A lone phenylalanine, the only aromatic residue in a largely helical site, sat among leucines and charged side chains on our target, a DUF1476 domain-containing protein from Alphaproteobacteria.

Here was the target: MTTFDDRKNAFEKKYAHDEEMLFKAVARRNRLVGLWAAELLGKSGSEADAYAKEIVLADLKLPGPDDVIERLEADLGARADAATIRAKLDELLPVAKAQLIAELDDQEG

And here was the starting nanobody: QVQLVESGGGMVQPGGSLRLSCAASGFTFSDYDMSWVRRAPGKGPEWVSYIDDESKKILYADSVKGRFTISRDNAKNTLYLQMNSLKPEDTALYYCARHDDETFFLAYWGQGTQVTVSS

Here is the predicted structure of the unmutated complex.
Amino acid sequence: MTTFDDRKNAFEKKYAHDEEMLFKAVARRNRLVGLWAAELLGKSGSEADAYAKEIVLADLKLPGPDDVIERLEADLGARADAATIRAKLDELLPVAKAQLIAELDDQEG
Amino acid sequence: QVQLVESGGGMVQPGGSLRLSCAASGFTFSDYDMSWVRRAPGKGPEWVSYIDDESKKILYADSVKGRFTISRDNAKNTLYLQMNSLKPEDTALYYCARHDDETFFLAYWGQGTQVTVSS
């Protein structure tokens, strides 16, 4: 069983130059931040999943995280500001990378 | 095993058309939203188009809107991309990719089909 830090470091070492894996990690991060925002909005179950899907799709259209941040600022209002949203995105990227590593291990095992 | 196999690429002149196909197997194709993603020479992946499982929600990148049409045939387990008015900047390796909404995001990609737009 690997720790979170071990999974983060393994992803960085193994996939540092794999643009496909980085593309997948960013999309997963966007789903995670969408689920976080959905909770703040009082959404659960299928509503939370639908909201998170919209966040992932919004970022696919344009490069960079600015569209996600703008969408989340508009939706969350006083519940979170841009600085909080940026911090959450930064927090969730290594989480997303660790999850990708775990899924690859499950597929191999 | 999840498998996605793209086909229909080739060389074409600017202004020409191509139709890409993606044959899906190893999963229930009709349960999954799908996308086309492309990788131009020397660049990272760029999302192109999205279609949901029932073809009700369809999205395009601004760079291809009005020129490309995504569709699917769930009875044949096949995803399509009709590409019209092709430009040199559309030159890329084109992949179909499966979305997974119920768990952590996991996109299965095929091996890709090459599209080259050159005079």

Every structure and binding change I describe was computed rather than measured. Numbering runs sequentially along each chain, without an antibody scheme, and "the parent" means the best design so far.

At the outset, the binder's framework residues P45 and W109 lay against that phenylalanine, F23. Binder D33 and K57 paired with target K53 and E54, while CDR3 reached target K24, A27, R28 and Q107.

The short version for K57R, in CDR2: likely no change in binding. Arginine kept the positive charge and the salt bridge to target E54, and the parent stayed.

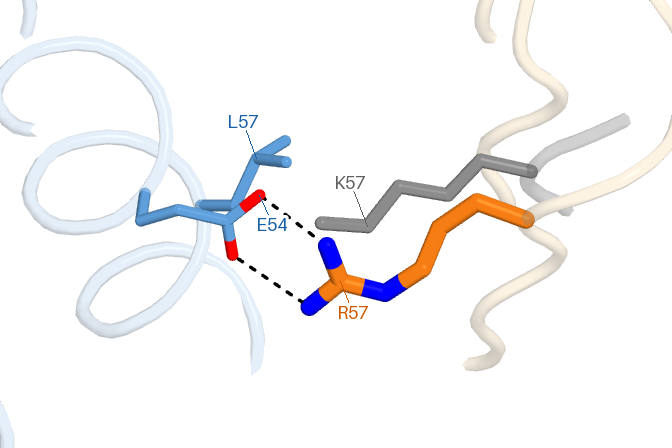
K57R is shown with target E54 and L57, the old side chain gray, the new one orange and target residues blue. In every panel, a dashed line is a polar contact in that particular model; only those that persist from model to model count as bonds in the text.

Where D53S+T103E was made, predicted affinity was about preserved. Neither side chain at CDR2 position 53 held a steady contact. In CDR3, threonine had grazed target R31, whereas glutamate rested against target R28, close to the like charge of target E103. Those effects may have cancelled, and neither mutation was kept.

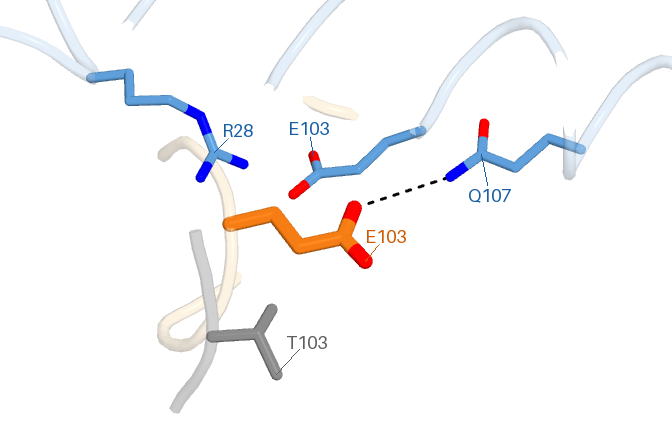
Binder T103E appears with target R28, E103 and Q107.

Relative to the parent, L106M made an equivalent binder in the prediction. This CDR3 leucine had no stable partner, and methionine reached target F23, but binder Y50 lost its hydrogen bond to target K53. The parent stood.

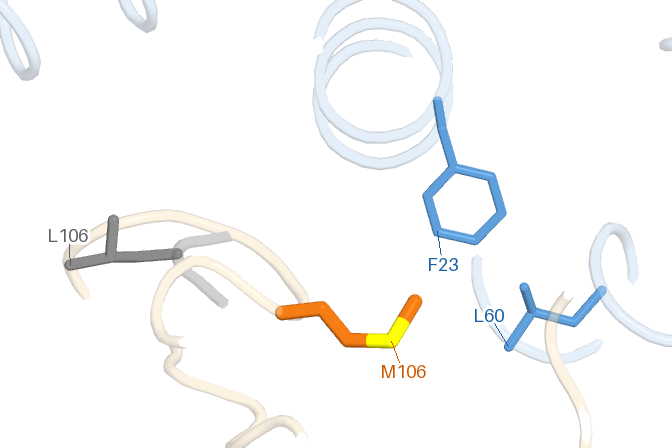
L106M is drawn with target F23 and L60, the old binder overlaid on the new pose.

A107L, also in CDR3, strengthened predicted binding and was carried forward. Alanine's backbone hydrogen bond to target K24 disappeared, and leucine found no lasting contact, so the contacts did not explain the gain.

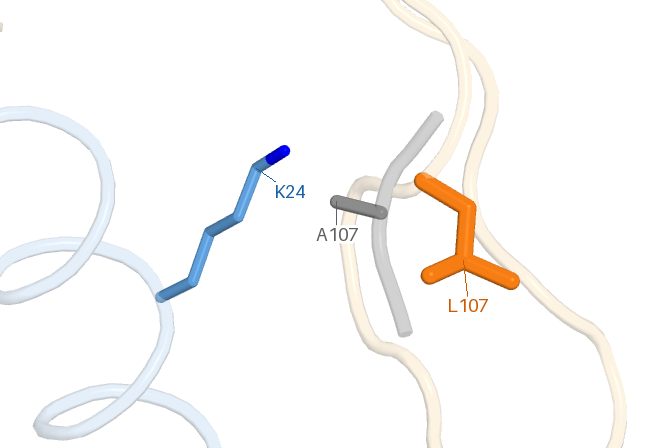
A107L is shown beside target K24.

Owing to D33N, the modelled complex weakened, and the mutant was dropped. The CDR1 aspartate had formed a salt bridge with target K53, which asparagine only brushed. Since the two are similar in size, the missing charge was the probable cause.

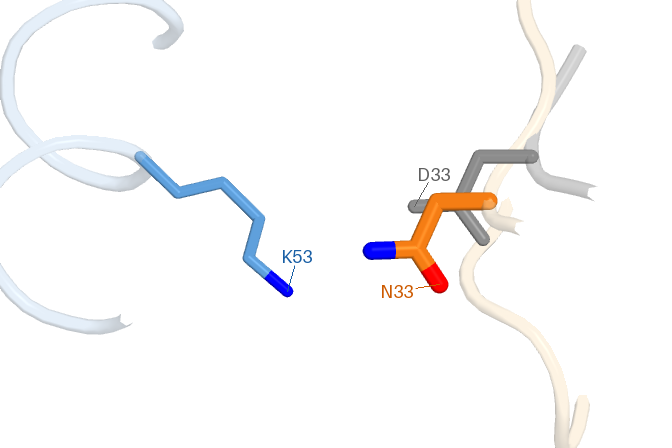
D33N appears with target K53.

In terms of predicted binding, K57N+F104V was a step backward, and the parent remained. Asparagine gave up the salt bridge to target E54. In CDR3, phenylalanine had covered target K53, V56 and L57, while valine lay against target E103. Either change could have been responsible.

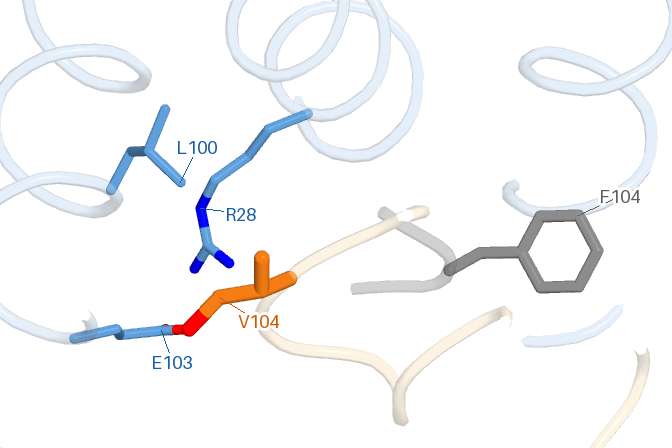
F104V is drawn with target R28, L100 and E103, the old binder overlaid on the new pose.

The short version for T103R+L106H: likely better binding, and a new parent. Arginine lay against target R31, where threonine had made a backbone hydrogen bond. Histidine traded leucine's contact with target F23 in that parent for a hydrogen bond to target Q107, and binder R39 gained a salt bridge to target E19. Both newcomers plausibly suited this polar surface, but neither was tested alone.

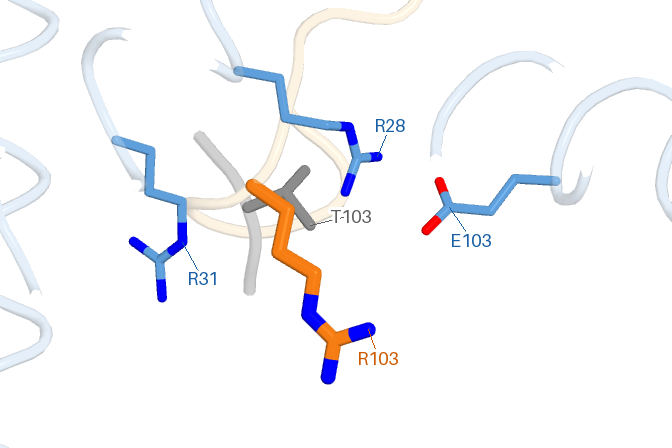
Binder T103R is shown with target R28, R31 and E103.

Where D33Y+Y108W was made, expected affinity fell sharply, and the pair was discarded. Binder D33 had paired with target K53, while Y108 in CDR3 had no steady partner. The mutant could not be placed reliably on the target, so I can only suspect the lost charge, as with D33N.

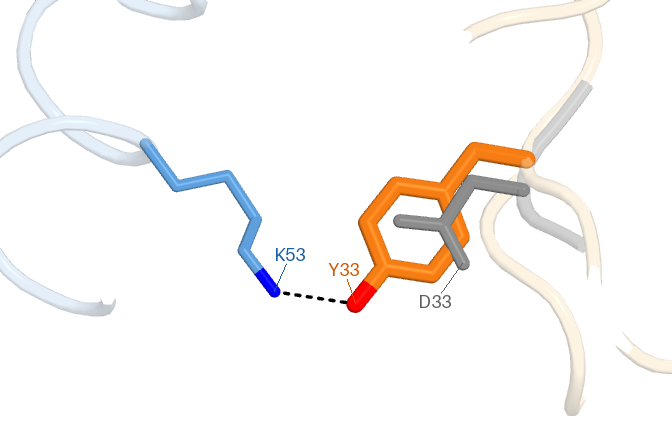
D33Y is drawn with target K53.

Compared with the parent, F105Y gave a binder predicted to be about equal, and it was not adopted. The CDR3 phenylalanine had skimmed target V56; tyrosine settled against target A27, R28 and R31, hydrogen bonding to R28. Losses elsewhere, including binder E102's backbone hydrogen bond to target R31, may have offset that.

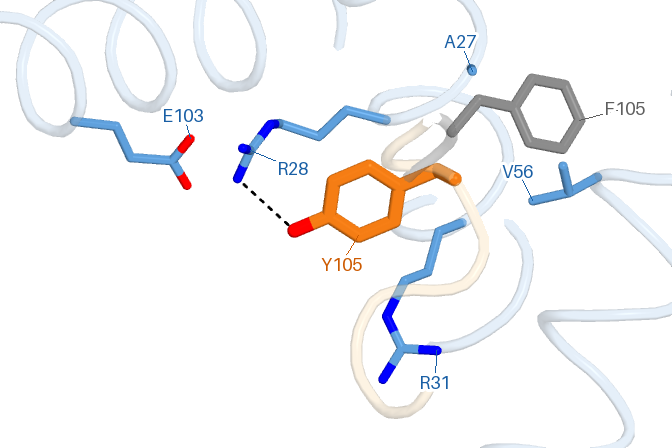
F105Y appears with target A27, R28, R31, V56 and E103, the old binder overlaid on the new pose.

L107H+Y108H weakened computed binding and was left behind. Binder L107, by then resting on target F23, gave way to a histidine that contacted target L104 and hydrogen bonded to Q107 and, through backbone, K24. Position 108 stayed unengaged. The pose shifted, and framework W47 came away from target F23, V56 and L57, a hydrophobic loss that perhaps outweighed the new bonds.

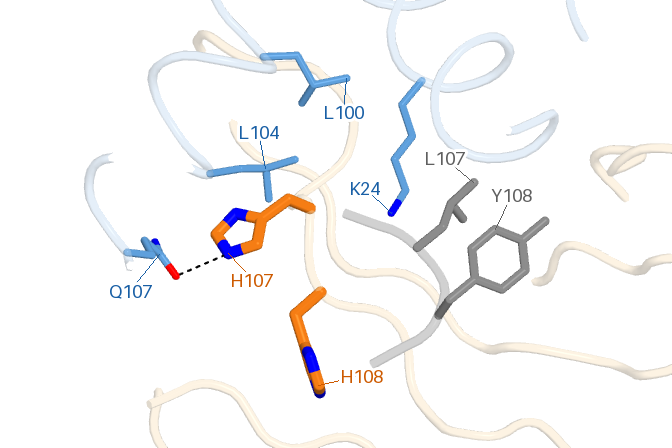
L107H+Y108H is shown with target K24, L100, L104 and Q107, the old binder overlaid on the new pose.

Owing to F104G+F105Y, the modelled complex strengthened, and this mutant became the parent. Binder F104 had leaned on target R28 and E103, whereas glycine hardly reached R28. Y105 spread across target A27, R28, R31 and V56, and binder D101 gained a salt bridge to R31. Because F105Y alone had made little difference to the same parent, glycine evidently mattered, possibly by giving the loop room or flexibility to seat the tyrosine.

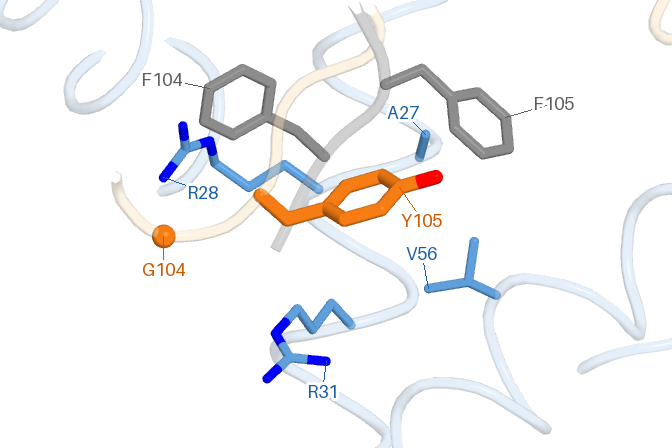
F104G+F105Y is drawn with target A27, R28, R31 and V56, the old binder overlaid on the new pose.

For predicted binding, H99F was an improvement over the parent, and it was kept. The CDR3 histidine had made no consistent contact, but phenylalanine met target K53 and V56, whose hydrocarbon portions probably suited a nonpolar ring. Binder D101 also switched its salt bridge from target R31 to K53.

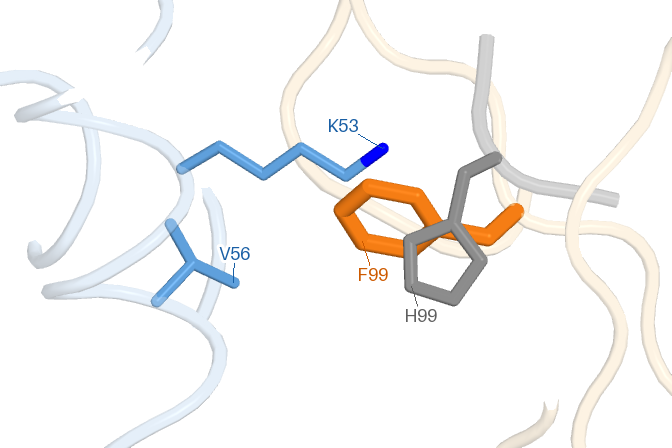
H99F appears with target K53 and V56.

The short version for R103E: likely much worse binding, so arginine stayed. The backbone hydrogen bond to target R28 survived, but packing and a salt bridge with target E103 gave way to neighbouring negative charges. Since glutamate had earlier been tolerated in place of threonine, losing arginine's contacts may have mattered more than repulsion itself.

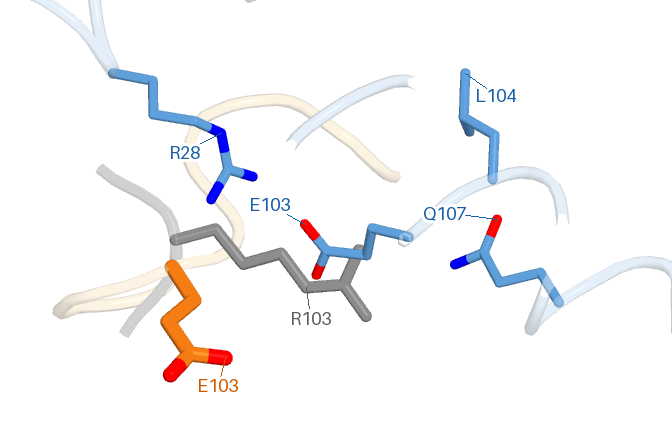
Binder R103E is shown with target R28, E103, L104 and Q107.

Where Y50V was made, in CDR2, computed affinity held roughly level, and the parent was retained. Tyrosine had touched target L57, and valine touched L60 instead, suggesting that this leucine patch did not require a ring here.

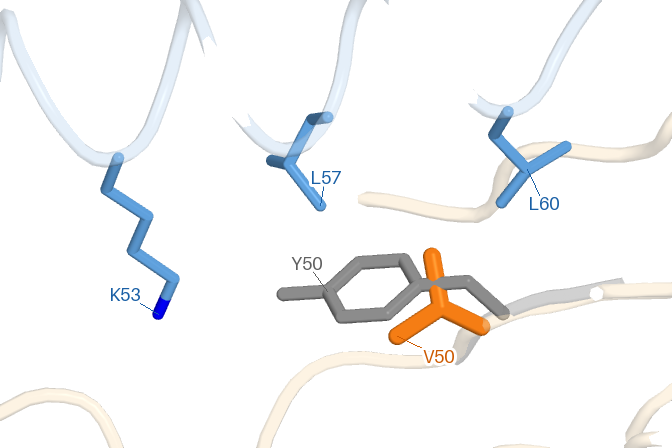
Y50V is drawn with target K53, L57 and L60.

Relative to the parent, L59Y+F99V was predicted to be a far poorer binder and was set aside. In CDR2, tyrosine kept leucine's contacts with target L57 and L60, but valine at 99 lost hold of target K53 and V56. Binder K57 also parted from target E54 and L57. Valine may have been too short, or tyrosine may have disturbed its neighbour.

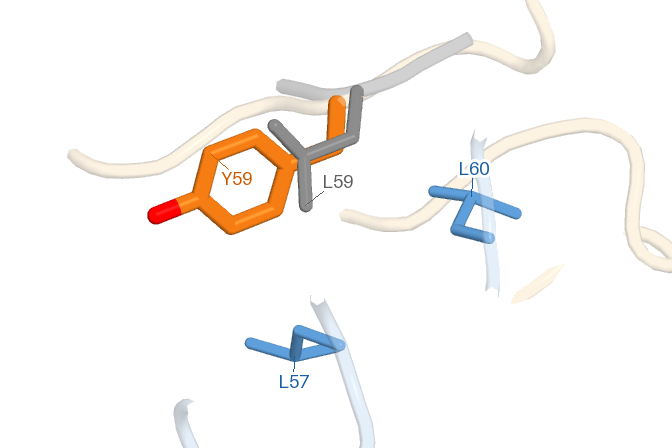
L59Y appears with target L57 and L60.

Y50P weakened modelled binding and was not kept. Proline touched target L60 as well as tyrosine's partner, L57. Binder L107 lost its backbone hydrogen bond to target K24, but that had also happened with valine. I would therefore suspect proline's constrained backbone, which tends to fit poorly in a strand.

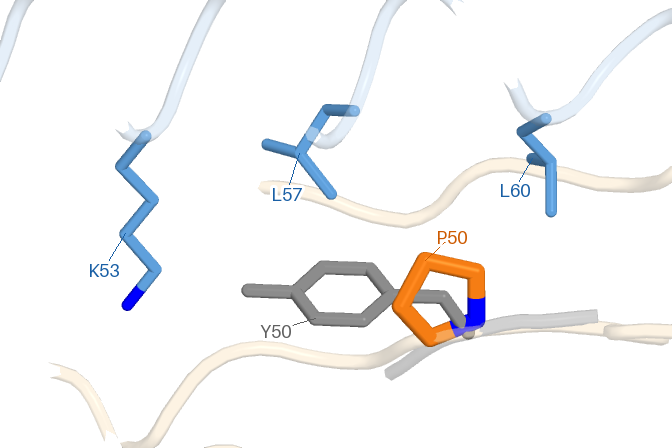
Y50P is shown with target K53, L57 and L60.

With E102W+H106L, both in CDR3, the predicted complex weakened greatly, and the parent stood. Glutamate had grazed target R28 and R31, and tryptophan only brushed R31. Leucine settled onto target F23, which histidine had merely skimmed. Meanwhile, binder Y105 left target K24, L100 and E103 for R31 and V56. That rearrangement, or removing an acid near two arginines, might explain the drop.

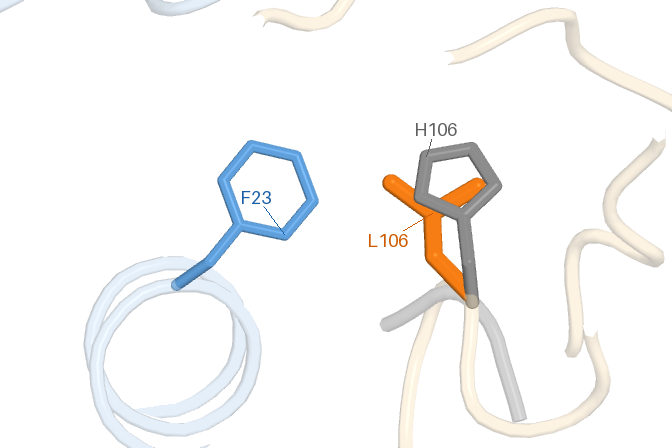
H106L is drawn beside target F23.

The best design thus carried H99F+T103R+F104G+F105Y+L106H+A107L. It was predicted to bind far better than the start, with a confidently modelled interface.

Its sequence was: QVQLVESGGGMVQPGGSLRLSCAASGFTFSDYDMSWVRRAPGKGPEWVSYIDDESKKILYADSVKGRFTISRDNAKNTLYLQMNSLKPEDTALYYCARFDDERGYHLYWGQGTQVTVSS

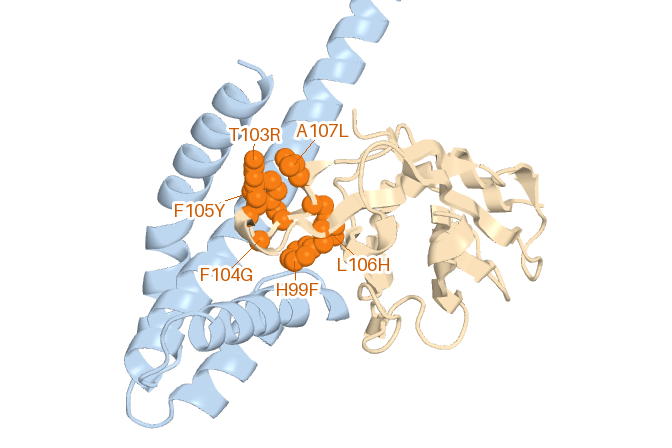
The whole final complex shows the target in pale blue and the binder in pale orange, with side chains that differ from the start as orange spheres.

So what did this target want? The predictions favored hydrophobic cover for target F23, V56, L57 and L60, supplied by binder V37, P45, W47, Y50, L59 and W109, with an aromatic F99 against target K53 and V56. Around that, they favored matched charges: an acid at binder 33 for target K53, lysine or arginine at binder 57 for target E54, and arginine at binder 103 for target E103. In the rest of CDR3, they preferred G104 together with Y105, H106 in company with R103, and L107 for reasons that stayed unclear.

They argued against neutralizing binder D33, reversing the charge of R103, or putting proline at 50. Less certainly, because these mutations came in pairs, they also disfavored shrinking F99, placing histidines at 107 and 108, and making 102 and 106 hydrophobic.